# A nanobody against a DUF7718 family protein

The target, a DUF7718 family protein from Dermabacteraceae: MTAKPKPEQYTPPPQAACTVETTLVDIGDHLQIEIVQHIYRGKVVRFAIMLYYDDGSERLAEVSRIDTCHGAVHRHRMREGIGDTGETDIIQYIHVDGTEWDVVNSMYDYALDQMFDHAHEYFRRWKQ

The starting nanobody, numbered sequentially along its chain: EVQLVESGGGLVQAGGSLRLSCVASGIIDDNSILAWYRQPPGNERDWVATIYGGRTASADSVKGRFTVSRDNAKNTLYLQMNSLEPEDTATYYCWDFGLQIWGQGTLVTVSS

Here is the predicted structure of the unmutated complex.
Amino acid sequence: MTAKPKPEQYTPPPQAACTVETTLVDIGDHLQIEIVQHIYRGKVVRFAIMLYYDDGSERLAEVSRIDTCHGAVHRHRMREGIGDTGETDIIQYIHVDGTEWDVVNSMYDYALDQMFDHAHEYFRRWKQ
Amino acid sequence: EVQLVESGGGLVQAGGSLRLSCVASGIIDDNSILAWYRQPPGNERDWVATIYGGRTASADSVKGRFTVSRDNAKNTLYLQMNSLEPEDTATYYCWDFGLQIWGQGTLVTVSS
Repeated sequence: MTAKPKPEQYTPPPQAACTVETTLVDIGDHLQIEIVQHIYRGKVVRFAIMLYYDDGSERLAEVSRIDTCHGAVHRHRMREGIGDTGETDIIQYIHVDGTEWDVVNSMYDYALDQMFDHAHEYFRRWKQ
Repeated sequence: EVQLVESGGGLVQAGGSLRLSCVASGIIDDNSILAWYRQPPGNERDWVATIYGGRTASADSVKGRFTVSRDNAKNTLYLQMNSLEPEDTATYYCWDFGLQIWGQGTLVTVSS
């Protein structure tokens, strides 16, 4: 009889086995969305989606990030002047139960929609 | 091989309108991230407008005058350009962010 399963942290396929795609999307108002995705057998198995602000300096400021690090899809909290606060909001745990790639792939679409839908809201909160 | 083919450019007087089309040989759907860029003569390529799903964004210089749209059934991206100014003279390119491919461009010349 199996014991209660312990949580196993999702580990994506190794980067060497994936096609890694990076795209920087212009959305106006000095904001850009960077999309990094790892594709294995036609599915997104790991991603990071970042919102950047170009304030005219030579560095882009990271305003918001949604990624698949640490076995979950989560949003990192960013603040102007501080950067990554270390606090995260977990959106979706990636359970190792045979559905993990389907979950990651569908959450990629959700995360991208969130960035496009809420970019200016994330910017306002980041400025506070 | 997916290709993007722009059309609809030409010579127009200031204050006029044009509609550009970009036909993709592959599928355009709600997950496609598509854009128009333009390259004025002797200058670098500038961002004009982006569309993803029902979301659009455009450069300040064209906001209120240019509208990006798409027709997924026709695999076509559009740019409606109104109130054209001589400064809008450029070769206009469509771009697919996912496939990272450009079209060959269509020339728009706006005379004063």

All structures and binding effects described here are computed predictions, not measurements.

## CDR2 and the target's helix

Introducing Y52S is predicted to lower binding sharply. The binder's Y52, in CDR2, rests against L112, D113 and F116 on a target helix and hydrogen-bonds to D113. Serine yields no reliable pose, probably because it is too small to cover this surface. The starting sequence remains the working design.

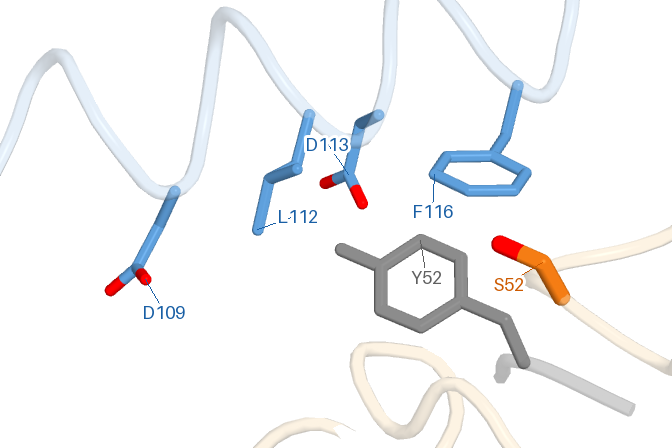
Y52S near target D109, L112, D113 and F116, with the old side chain gray, the new one orange and target residues blue. These views use one predicted model apiece and draw its polar contacts as dashes; some don't hold up in repeat predictions, and the text doesn't count them.

In the Y52F variant, predicted recognition of the target is much poorer than in the working design. Phenylalanine keeps the ring but lacks the hydroxyl that bonds to target D113. The complex cannot be modelled with confidence, so that bond may matter in this starting context.

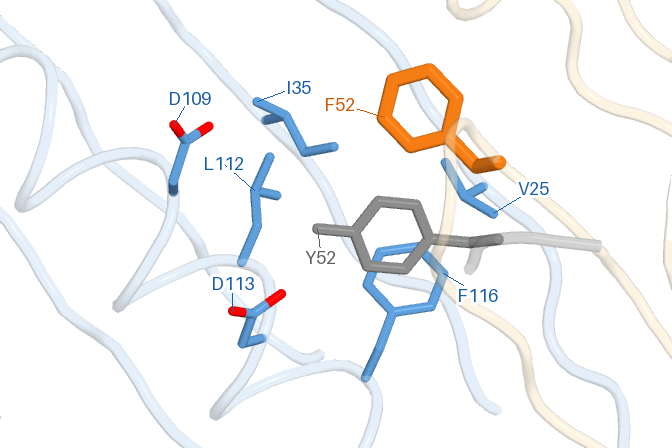
Y52F with target V25, I35, D109, L112, D113 and F116.

Judged against the working design, A57G+Q100K confers greatly diminished binding in the model. Originally, A57 in CDR2 lies against target I27, and Q100 in CDR3 hydrogen-bonds to the backbone of target T22. The mutant docks differently: G57 only grazes L24, while K100 meets N105 and Y108 and forms a salt bridge with D109. The lysine may draw CDR3 toward the acidic helix, though either mutation could be responsible.

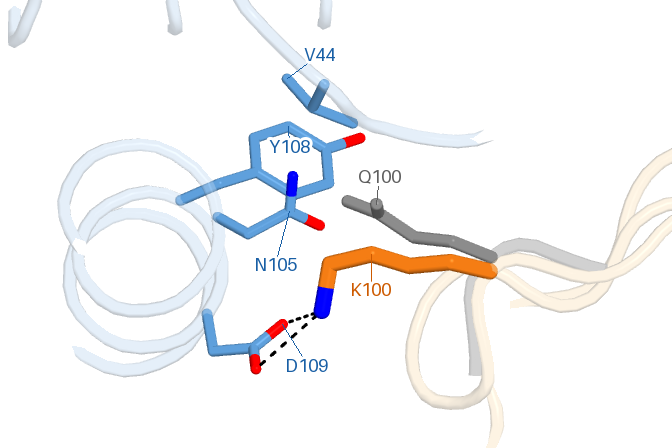
Q100K with target V44, N105, Y108 and D109, the old binder overlaid on the new pose.

The predicted affinity of the R55K variant comes out far behind the working design. R55, in CDR2, leans on target F116 and D117 and forms a salt bridge with the latter. Lysine preserves the charge, yet no dependable pose emerges. Arginine's broad, flat tip may therefore count for more than charge alone.

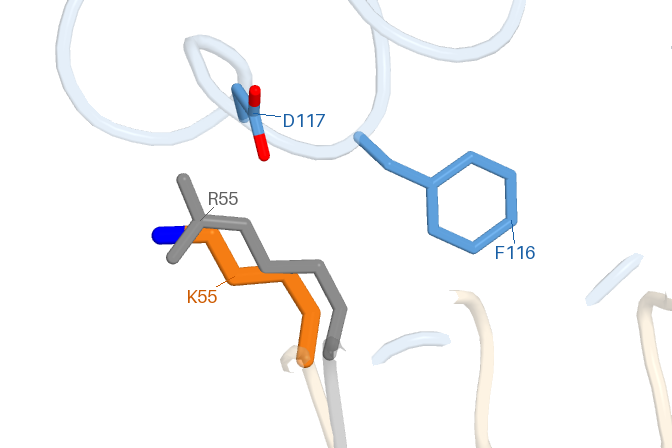
R55K beside target F116 and D117.

With the working design as the baseline, Y52V lowers computed affinity steeply. Valine is hydrophobic but short, and the binder again finds no convincing placement. It presumably cannot span target L112, D113 and F116 as the tyrosine ring does.

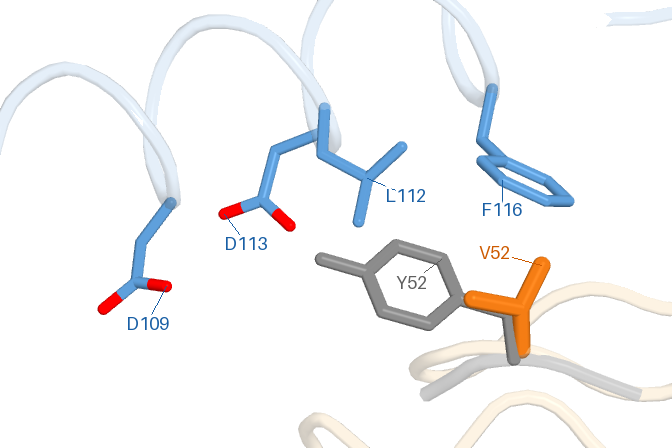
Y52V with target D109, L112, D113 and F116, the variant overlaid on the earlier pose.

## The helix aspartates and the neighboring strand

The N31R form of the binder is predicted to grip the target more tightly. N31, in CDR1, scarcely reaches target D109. Arginine lies along that residue, hydrogen-bonds to its backbone and forms salt bridges with both D109 and D113, while the binder's I33 picks up target L112. These aspartates sit one helical turn apart, so one long, positive side chain can serve both. N31R joins the working design.

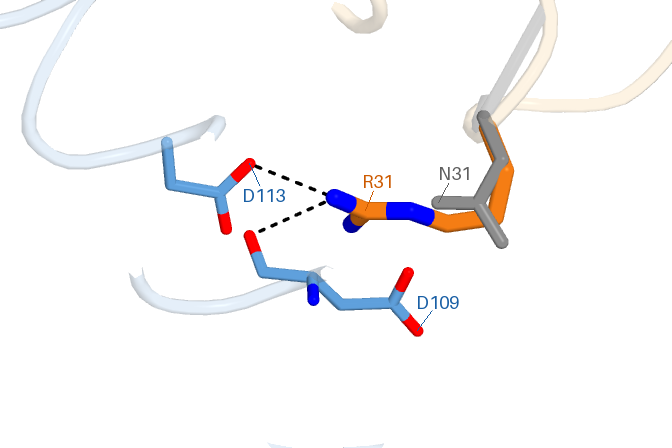
N31R with target D109 and D113.

Introducing R31Y+R55N is expected to weaken binding greatly. Y31 merely brushes target D113 and N55 merely brushes D117, so the salt bridges of both arginines disappear. The binder also loses contacts with target V25, L112 and T22, despite new packing by its W95 and F97. Giving up both charges with little in their place is a likely cause, though their shares cannot be separated.

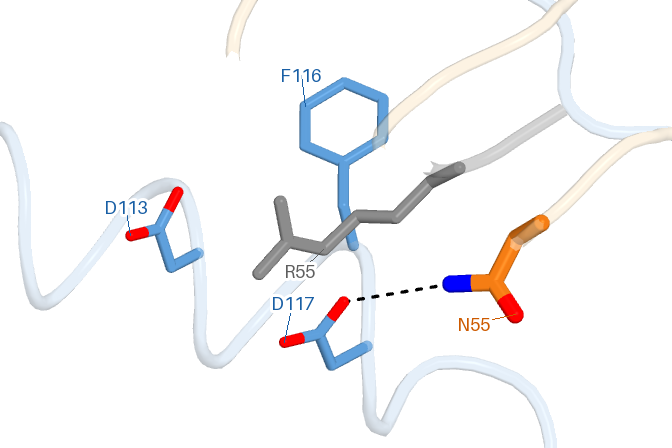
R55N with target D113, F116 and D117.

In the R55F+F97G variant, modelled recognition is improved over the working design. F55 trades salt bridges with target D113 and D117 for hydrophobic contact with I27 and F116, linking strand and helix. In CDR3, F97 had covered target T23, L24 and V25. G97 instead uses its backbone to hydrogen-bond to T23, and the binder's W95 settles onto T23 and V25. Removing the ring may let the loop approach the strand more closely, but neither mutation can be credited alone. Both are carried forward alongside N31R.

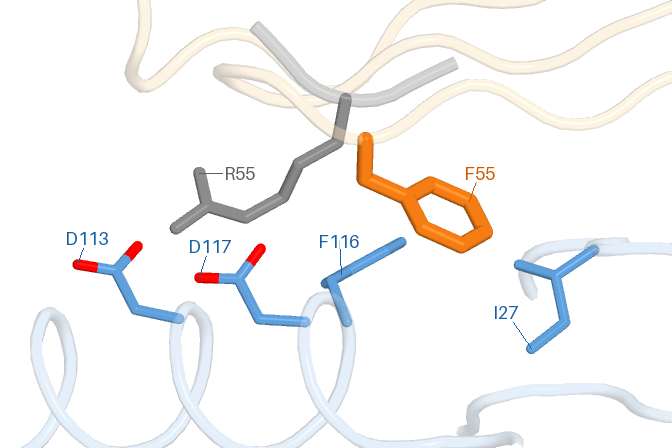
R55F with target I27, D113, F116 and D117.

Judged against this working design, Y52T confers diminished predicted binding. Tyrosine's packing and hydrogen bond give way to glancing contacts with target Y108 and L112. The pose shifts, and the binder's R31 leaves D109 and D113 for target Q37, I39 and V44. The ring at 52 thus seems to help position CDR1 as well.

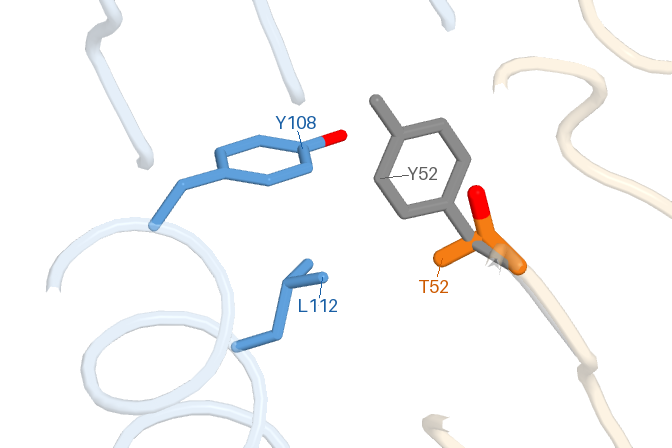
Y52T with target Y108 and L112, the old binder overlaid on the new pose.

## The hydrophobic surface around target F116

The computed affinity of the I33L+A57G variant comes out behind the working design. Leucine at CDR1 position 33 touches target V25 and F116, just as isoleucine does. G57, however, nearly loses hold of target I27, and the binder's framework Y37 loses its hydrogen bond to target D26. The missing alanine methyl is a plausible cause, although leucine's different branching could contribute.

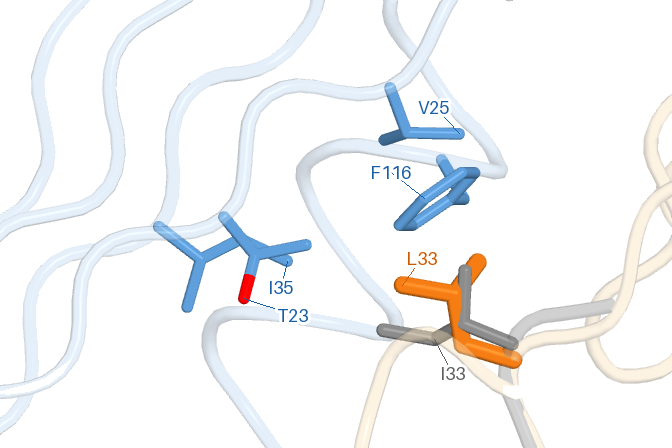
I33L with target T23, V25, I35 and F116.

With the working design as the baseline, F55Y+G97L lowers predicted affinity. Y55 retains phenylalanine's contacts with target I27 and F116. L97 packs against target T23 and V25, but the backbone hydrogen bond to T23 goes, as does the contact between the binder's W95 and V25. Leucine may be competing with tryptophan for space, though an effect of the added hydroxyl at 55 cannot be excluded.

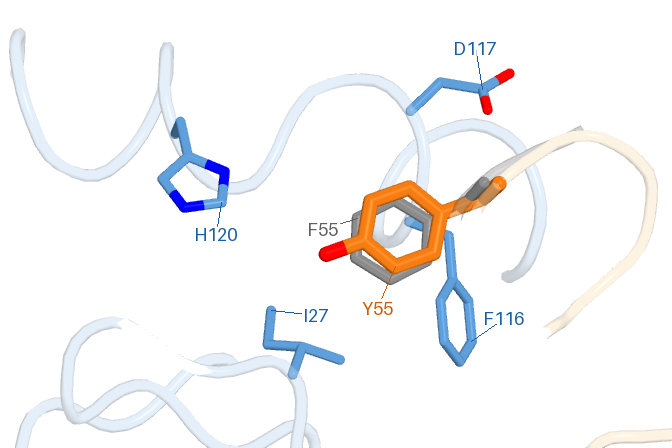
F55Y with target I27, F116, D117 and H120.

The Y52F form of the current working design is predicted to grip the target about as tightly. F52 keeps contact with target L112 and F116 while giving up D113. The same mutation was very costly in the starting sequence, which suggests that the improved interface, with R31 also holding D113, depends less on the hydroxyl. With no gain, Y52 stays.

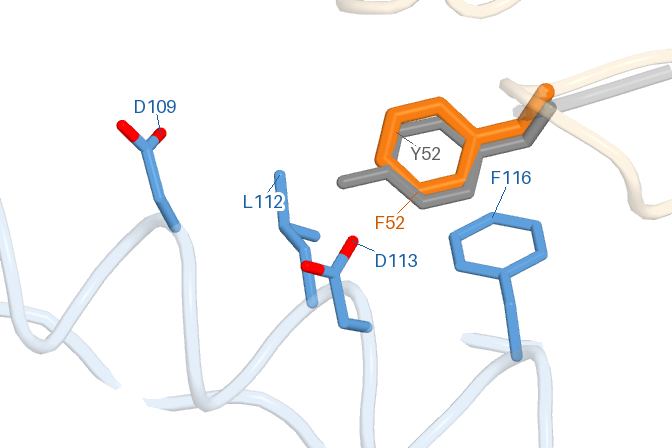
Y52F with target D109, L112, D113 and F116.

## The target's strand from T22 to G28

Introducing I33W+T50M is predicted to cut binding severely. The binder's I33 fits against target V25 and F116, and its T50, in CDR2, hydrogen-bonds to the backbone of target D26. The mutant has no trustworthy pose. Tryptophan adds considerable bulk and methionine lacks threonine's hydroxyl, so either could disrupt the fit.

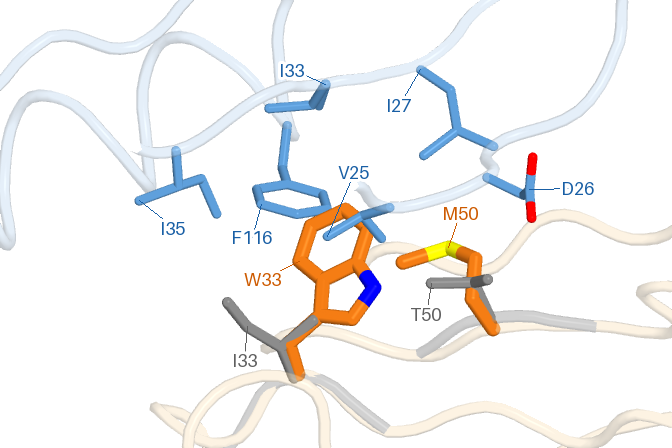
I33W+T50M with the target's V25, D26, I27, I33, I35 and F116, the variant overlaid on the earlier pose.

In the G97E variant, computed recognition is poorer than in the working design. The binder adopts another pose, in which E97 touches target D26 and hydrogen-bonds to its backbone, replacing glycine's bond to T23. A side chain here probably hinders close approach to the strand, and a negative one is an unpromising neighbor for aspartate.

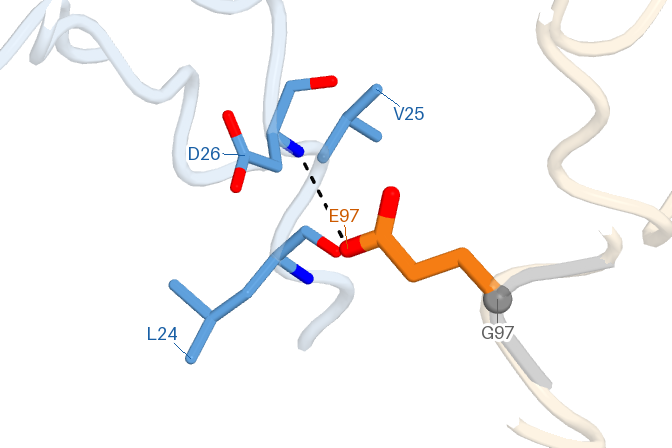
G97E with target L24, V25 and D26, the old binder overlaid on the new pose.

Judged against the working design, I33Y confers far weaker binding in the prediction. Tyrosine keeps target V25 and reaches T23 and I35, but loses F116. Touching more residues does not help: the site appears to suit a compact side chain that sits between strand and helix.

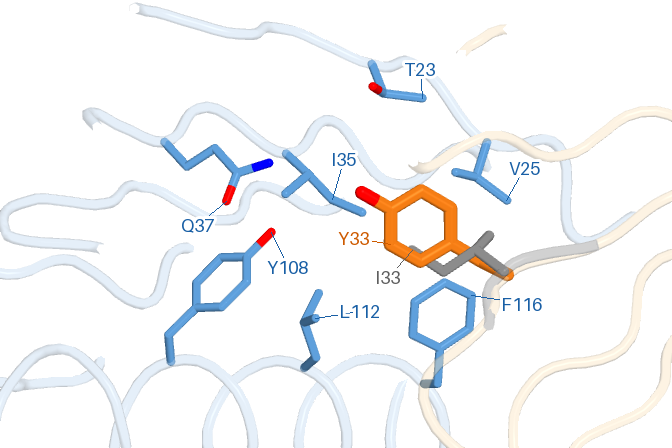
I33Y with target T23, V25, I35, Q37, Y108, L112 and F116.

## CDR1 and CDR3 across helix and strand

The modelled affinity of the R31Q+W95Y variant falls well behind the working design. Q31 still lies against target D109 but, being neutral, forms neither salt bridge. Y95 exchanges tryptophan's packing on target T23 and V25 for a hydrogen bond to the L24 backbone. The binder's Q100 also loses its bond to T23, while its T50 gains contact with V25. Lost charge and lost hydrophobic cover could both contribute.

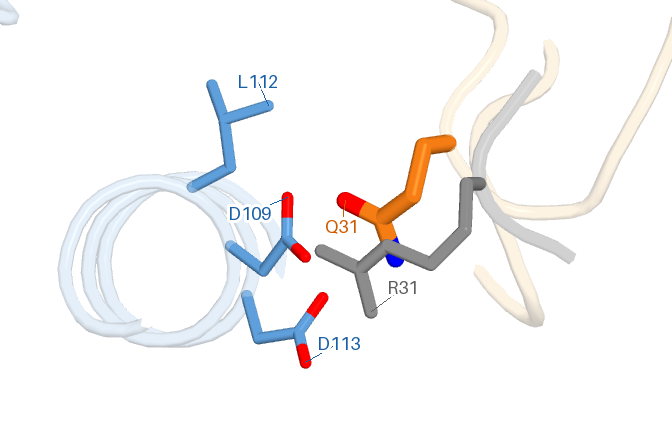
R31Q with target D109, L112 and D113.

With the working design as the baseline, Y52T+G97Y reduces expected affinity. T52 retains only target F116, losing L112 and D113. Y97 covers target T23, L24 and V25 and bonds to the D26 backbone, but the binder's W95 loses T23. R31 drifts toward target N105 and Y108, giving up its salt bridge with D113. Y52T alone also displaces R31 and is predicted to weaken binding, so the new ring at 97 does not appear to make up for it.

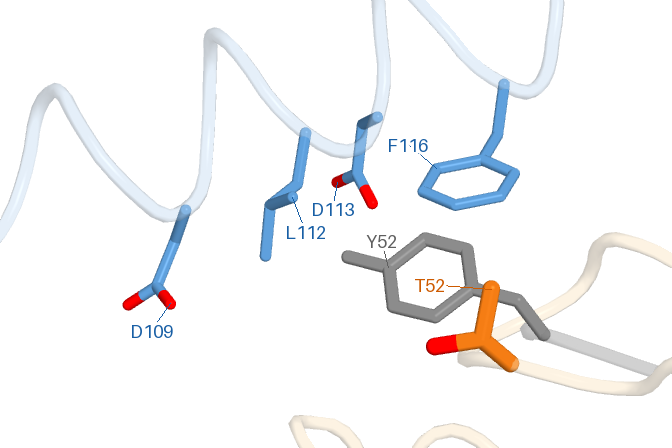
Y52T with target D109, L112, D113 and F116.

## What the target wants from a binder

The best design is N31R+R55F+F97G, which has a confidently modelled interface and is predicted to bind far better than the start: EVQLVESGGGLVQAGGSLRLSCVASGIIDDRSILAWYRQPPGNERDWVATIYGGFTASADSVKGRFTVSRDNAKNTLYLQMNSLEPEDTATYYCWDGGLQIWGQGTLVTVSS

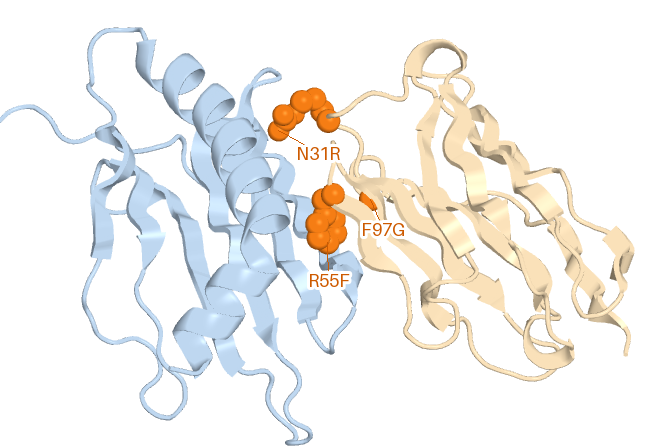
The final complex, with the target pale blue, the binder pale orange and side chains that differ from the start as orange spheres.

Along the target's helix, the predictions favor arginine at binder position 31, paired with D109 and D113, and an aromatic ring at 52 over L112 and F116. Tyrosine is the safer ring, since phenylalanine is tolerated only in the improved design. Between helix and strand, they favor a compact isoleucine at 33 and, together with glycine at 97, phenylalanine at 55 against target I27 and F116.

Along the strand, the favored design uses W95 to cover target T23 and V25, with hydrogen bonds from the G97 backbone to T23 and from Q100 to T22 and T23. Its Y37, W47 and T50 hydrogen-bond to target D26, and its W47 and A57 rest on I27. Its K63 pairs with target D29, which also lies near the binder's like-charged D60. Of these, Y37, W47, D60 and K63 are never mutated, so their importance is untested.

The predictions argue most directly against small side chains at 52, tyrosine at 33, lysine at 55 and glutamate at 97. Evidence from paired mutations also discourages neutral residues at 31, tryptophan at 33, glycine at 57, bulk at 97 and replacement of T50, W95 or Q100.